Interviewer: The target is Peptidase M15A from unclassified Caudoviricetes: MKAPSTKNFNIKTDPKIGCTCGDERCTKPTLTQLTLDRAQAMRNDLNQSMVINSGARCQFHPDEVHRAAGTGDHQKCETIDFKCNDEALETKIKVLAGRYGATRVAGGAYCGFVHCCFGETERTDVPTWSYK

The starting minibinder is: MKIEITKEELIELAIEIVKVIVENPEESGLSEEDLELIEEQAEKVKKNPKYLFAFMVVLAGFLENPELLKKVAEKYPKLSEEELKEIAKRFQKV

All structures and binding outcomes here are computed predictions, not measurements.

Going by the predictions, should aspartate in place of the binder's Lys7 be avoided?

Designer: Yes, predicted binding drops. Lys7, in helix 1, forms a salt bridge with target Glu122. Aspartate puts a negative charge near that acid, probably turning attraction into repulsion, and the variant has no reliable placement on the target.

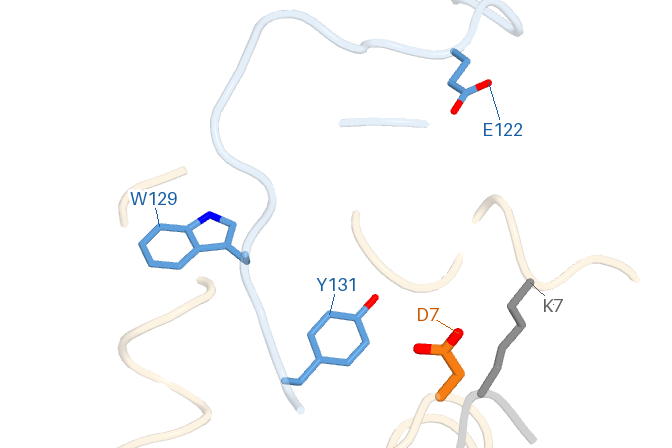
Aspartate in place of Lys7 near target Glu122, with the old side chain gray, the new one orange and target residues blue. The close-ups each come from a single predicted structure, whose polar contacts are dashed; the text counts only contacts that most of the models share.

Interviewer: Is glycine in place of Lys2 likely to gain or lose affinity?

Designer: Likely neither; predicted affinity holds. Neither residue keeps a steady hold on the target from this loop. Elsewhere, binder Ile5 and Leu10 leave target Trp129, while binder Val57 meets target Lys94. The parent, meaning the best design so far, stays unchanged.

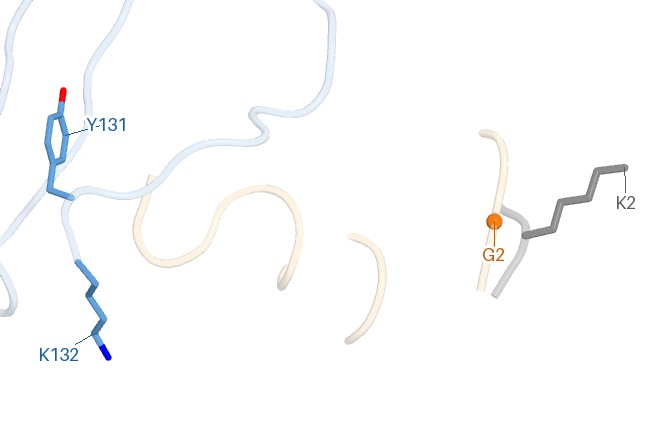
Glycine in place of Lys2, with target Tyr131 and Lys132.

Interviewer: True or false: arginine in place of Ala54 strengthens predicted binding.

Designer: False; it is predicted to weaken. Ala54, in helix 3, lies against the target strand at Thr103, Arg104 and Val105. With arginine, no convincing complex emerges. I infer that a long, positive side chain fits poorly in a small space beside another arginine.

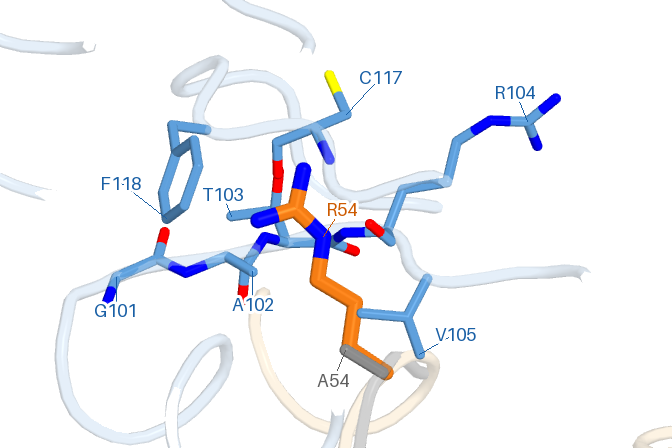
Arginine in place of Ala54, laid onto the parent's pose, with target Thr103, Arg104 and Val105.

Interviewer: Does asparagine in place of Phe53 make this a better binder?

Designer: Yes, it is predicted to. Phe53, in helix 3, rests against target Arg123 and Val126, and asparagine keeps only Arg123. However, binder Lys7 and Leu52 now reach target Thr124, so a smaller, polar residue may let this target loop settle closer. This variant becomes the parent.

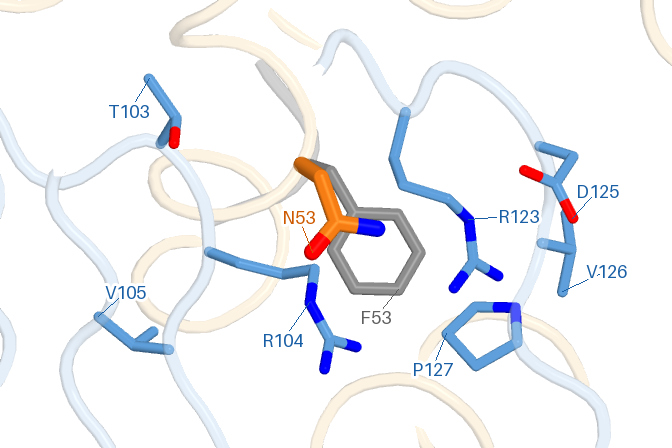
Asparagine in place of Phe53, with target Arg104, Arg123 and Val126.

Interviewer: What is the expected outcome of asparagine in place of Lys50, relative to that parent?

Designer: Likely much impaired. Lys50, in helix 3, lies along target Thr103 and Glu122 and forms a salt bridge with Glu120. Asparagine has neither the reach nor the charge to serve that acidic patch, which may be why its docking is uncertain.

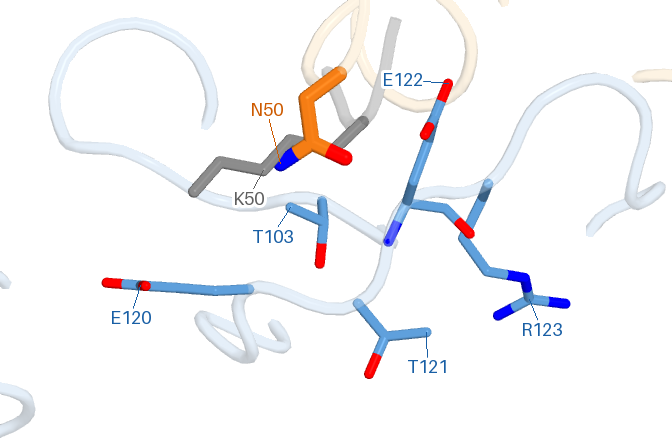
Asparagine in place of Lys50, with target Thr103, Glu120 and Glu122.

Interviewer: Should glutamine in place of Glu40, together with methionine in place of Arg90, count as a gain-of-binding variant?

Designer: No, predicted binding falls sharply, leaving no dependable complex. In the parent, Glu40 in helix 2 pairs with target Arg99, and Arg90 in helix 5 touches target Val126. Each edit removes a charge, but since they come together, neither can be singled out.

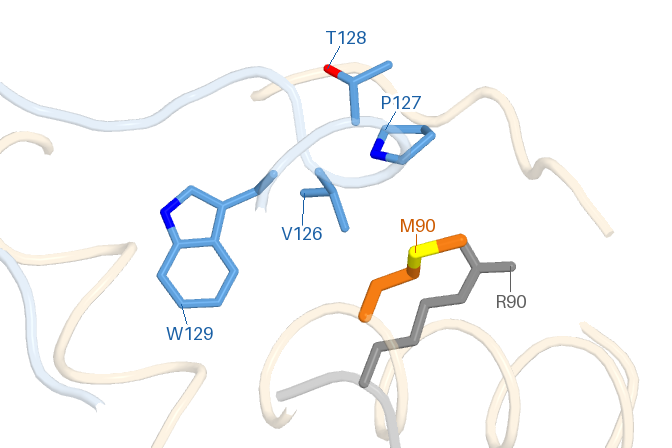
Methionine in place of Arg90, with target Val126 and Pro127.

Interviewer: Should arginine in place of Gln41 be avoided?

Designer: Yes, modelled binding drops steeply. Gln41, in helix 2, sits against target Gly98 and hydrogen-bonds to its backbone. The arginine variant cannot be placed with confidence. Its extra length and a positive charge near target Arg99 are both plausible causes.

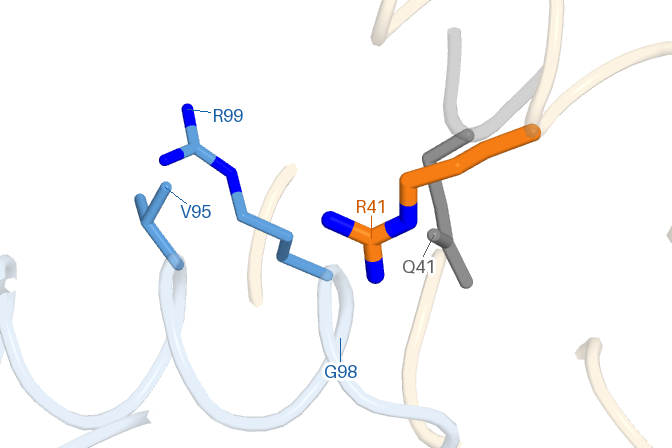
Arginine in place of Gln41, with target Val95, Gly98 and Arg99.

Interviewer: Assess whether lysine in place of Pro49 is likely to gain or lose affinity.

Designer: Likely neither; expected affinity is about the same. Pro49, in helix 3, only grazes target Glu122 and Thr124, and lysine finds no lasting partner. Binder Leu52 also loses target Thr124, apparently at little cost. The edit is not kept.

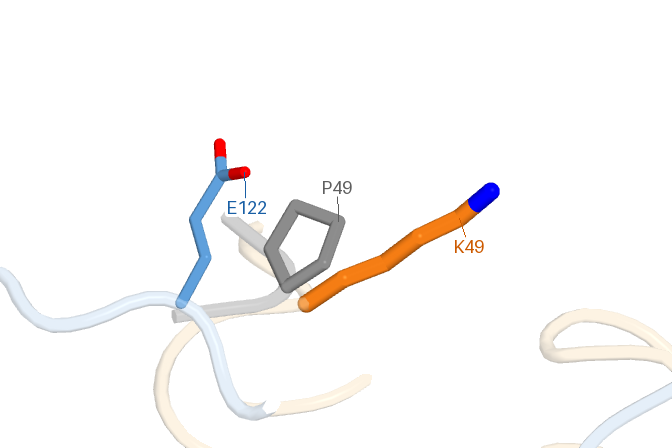
Lysine in place of Pro49, with target Glu122.

Interviewer: True or false: phenylalanine in place of Ala54 strengthens predicted binding.

Designer: False; predicted binding gets far weaker, with no trustworthy bound arrangement. Alanine's methyl group fits against target Thr103, Arg104 and Val105. Phenylalanine is uncharged yet also unfavorable, which suggests that bulk is a problem here even without arginine's charge.

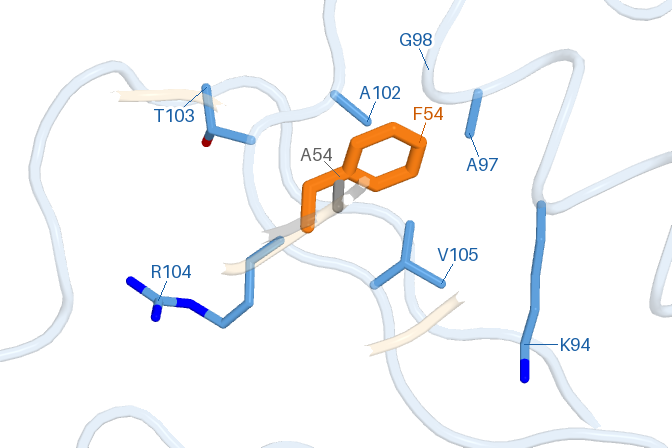
Phenylalanine in place of Ala54, with target Lys94, Thr103, Arg104 and Val105.

Interviewer: Does methionine in place of Ala54 make a better binder?

Designer: No, a much worse one by prediction, again with uncertain docking. Methionine can bend where an aromatic ring cannot, but flexibility seems unable to make up for its size so close to the target strand.

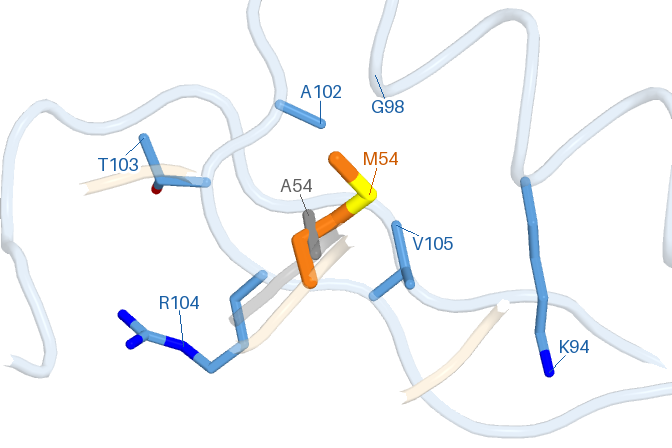
Methionine in place of Ala54, with target Ala102, Thr103, Arg104 and Val105.

Interviewer: What do you expect from glutamine in place of Lys50?

Designer: Binding is likely to be severely impaired, and no clear binding mode appears. Glutamine reaches farther than asparagine but still cannot form the salt bridge to target Glu120. Together, the two variants suggest that lysine's charge matters, perhaps along with its length.

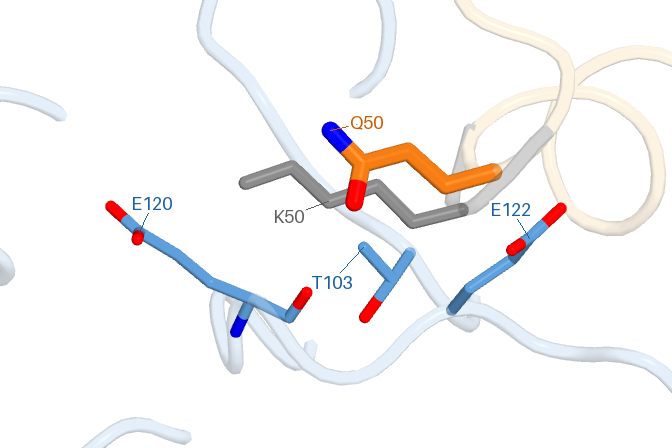
Glutamine in place of Lys50, with target Thr103, Glu120 and Glu122.

Interviewer: Should glutamine in place of Asn53 be considered a gain-of-binding variant?

Designer: Yes, it gains predicted binding. Glutamine keeps target Arg123, adds contact with Arg104 and hydrogen-bonds to the backbone of Val105. Its extra methylene probably brings the amide within reach of that strand. The gain comes even though binder Glu40 loses its salt bridge with target Arg99. This is the new parent.

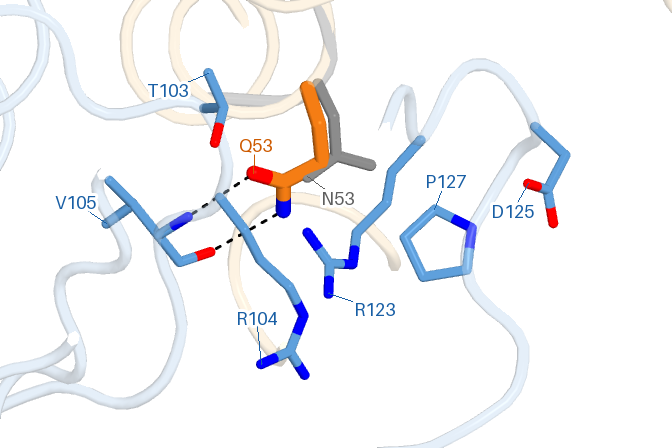
Glutamine in place of Asn53, with target Arg104, Val105 and Arg123.

Interviewer: Is isoleucine in place of Arg90 an edit to avoid?

Designer: Yes, computed binding drops. Both side chains lean on target Pro127. Binder Lys7 loses target Thr124, but binder Leu10 regains target Trp129 and binder Asp34 pairs with target Lys92. These contacts don't explain the decline.

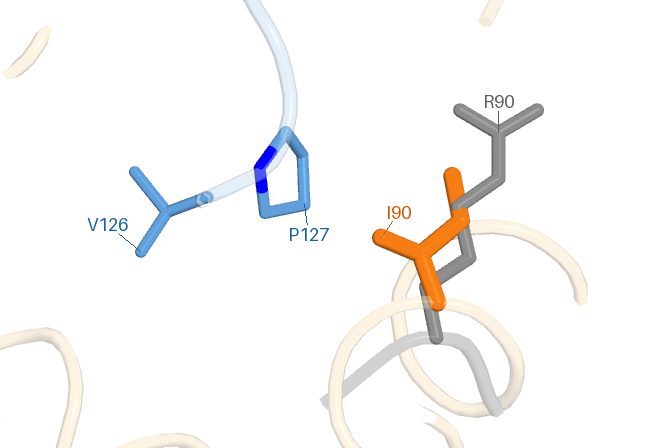
Isoleucine in place of Arg90, with target Val126 and Pro127.

Interviewer: Is glycine in place of Val57 likely to gain or lose affinity?

Designer: It is predicted to gain a great deal. Val57, in helix 3, presses against target Lys94 and Val105. With glycine, the backbone there hydrogen-bonds to Lys94 and the binder shifts position. Binder Ile5 gains a backbone hydrogen bond with target Lys132, and binder Lys7 and Leu10 meet target Tyr131 and Trp129, respectively, though binder Gln53 gives up its bond to target Val105.

Glycine usually destabilizes a helix, but here removing the side chain seems to permit better seating. The edit is carried forward.

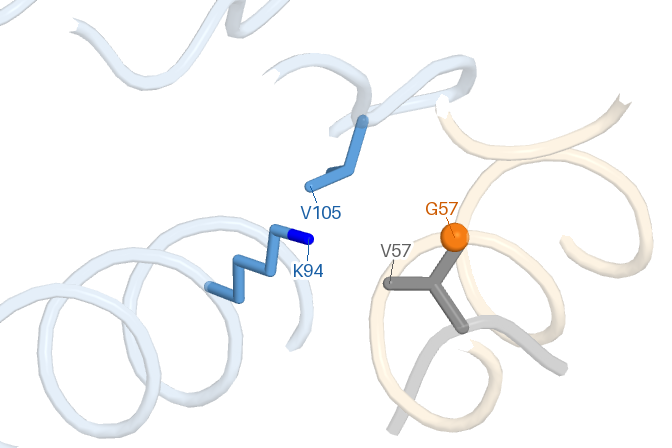
Glycine in place of Val57, with target Lys94 and Val105.

Interviewer: True or false: in this parent, valine in place of Ala54 strengthens predicted binding.

Designer: False; it is expected to weaken. Ala54 now touches target Ala102 through Val105 and shares a backbone hydrogen bond with Thr103. Valine loses both the bond and the contact with Thr103, and binder Lys7 loses its salt bridge to target Glu122. Even a modest branched side chain may hold the helix off the strand.

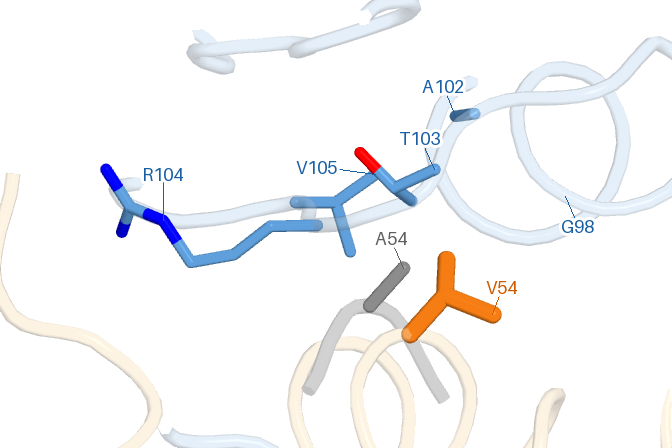
Valine in place of Ala54, with target Ala102, Thr103, Arg104 and Val105.

Interviewer: Does methionine in place of Gln92 make this a better binder?

Designer: No, it is predicted to be about the same. Gln92, in helix 5, hydrogen-bonds to target Lys94 through its side chain, and to target Gly107 and Tyr110 through its backbone. Methionine keeps the backbone bonds and trades the Lys94 bond for packing against Tyr110. That may offset the losses, which include contacts with target Lys132. The parent keeps glutamine.

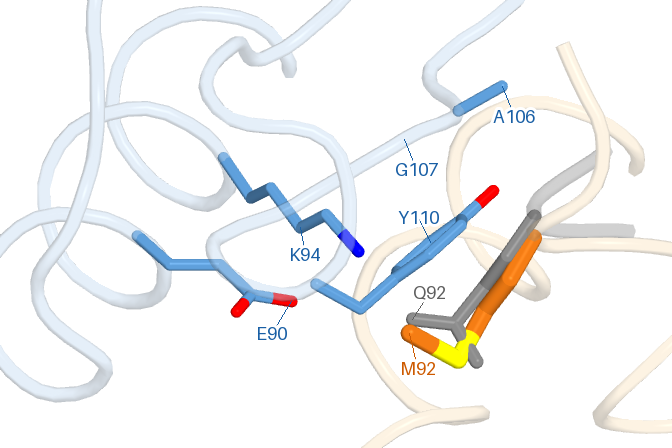
Methionine in place of Gln92, with target Lys94, Gly107 and Tyr110.

Interviewer: Report the expected outcome of valine in place of Asp34, combined with asparagine in place of Gln53.

Designer: Likely improved relative to the parent. Asp34, in helix 2, only brushes target Val95, whereas valine rests against target Lys92, plausibly on its hydrocarbon stem. Asn53 gives up glutamine's contacts with target Glu122, Thr128 and Trp129. It keeps Arg104 and the bond to Arg123's backbone, and adds packing against Arg123 and a bond to Val126's backbone. The salt bridge from binder Glu40 to target Arg99 also returns.

Neither edit can take the credit alone, especially as glutamine outranks asparagine in an earlier parent. Both are carried forward.

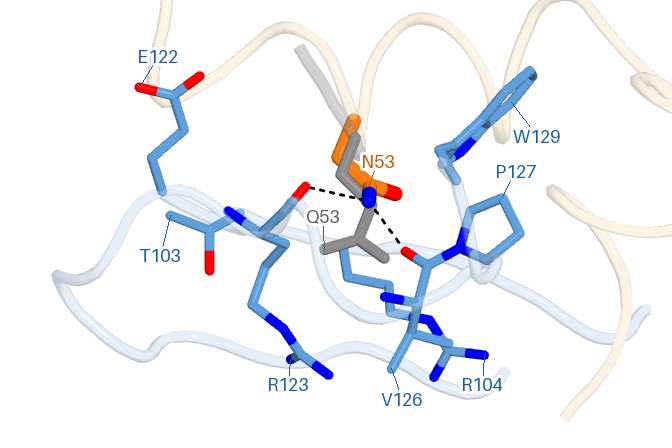
Asparagine in place of Gln53, with target Arg104, Arg123 and Val126.

Interviewer: Should arginine in place of Tyr51 be considered a gain-of-binding variant?

Designer: No, it loses predicted binding heavily. Tyr51, in helix 3, covers target Gly101. Arginine keeps that contact, adds target Thr103 and bonds to the backbone of Ala102, but it also brings its charge close to the target's Arg38. Binder Lys7 and Glu40 lose their salt bridges too. Repulsion and those losses probably outweigh the new contacts.

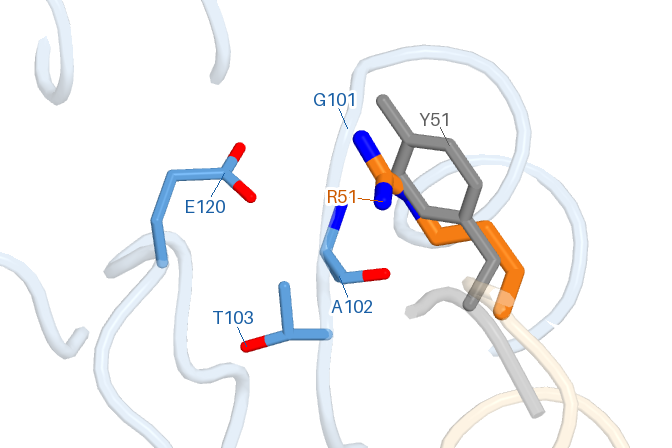
Arginine in place of Tyr51, with target Gly101, Ala102 and Thr103.

Interviewer: Which design ranks best overall?

Designer: The one with valine in place of Asp34, asparagine in place of Phe53 and glycine in place of Val57. Its complex is confidently modelled, and its predicted binding is far better than the starting design's: MKIEITKEELIELAIEIVKVIVENPEESGLSEEVLELIEEQAEKVKKNPKYLNAFMGVLAGFLENPELLKKVAEKYPKLSEEELKEIAKRFQKV

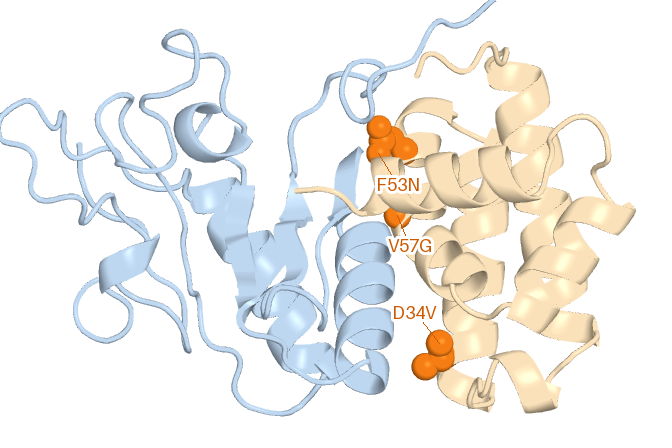
The final complex, with the target pale blue, the binder pale orange and the side chains that differ from the start as orange spheres.

Interviewer: What does this target want from a binder?

Designer: The predictions favor a helix 3 that lies close to the target strand from Thr103 to Val105, with alanine at binder position 54 and glycine at 57. They favor an amide at 53 that can bond to target backbone, lysine at 50 for target Glu120, and tyrosine over arginine at 51.

Around that core, they favor binder Lys7 facing target Glu122, glutamine at 41 and arginine at 90. Valine at 34 is supported only as part of a pair. In the final model, binder Ile3, Ile5, Ile87 and Phe91 also surround target Trp129, and binder Leu37 and Val58 meet target Val95, though no variant edits those hydrophobic residues.

The predictions argue against anything larger than alanine at 54, neutral amides at 50, aspartate at 7, and arginine at 41 or 51. They favor a close fit with matched charges over added bulk.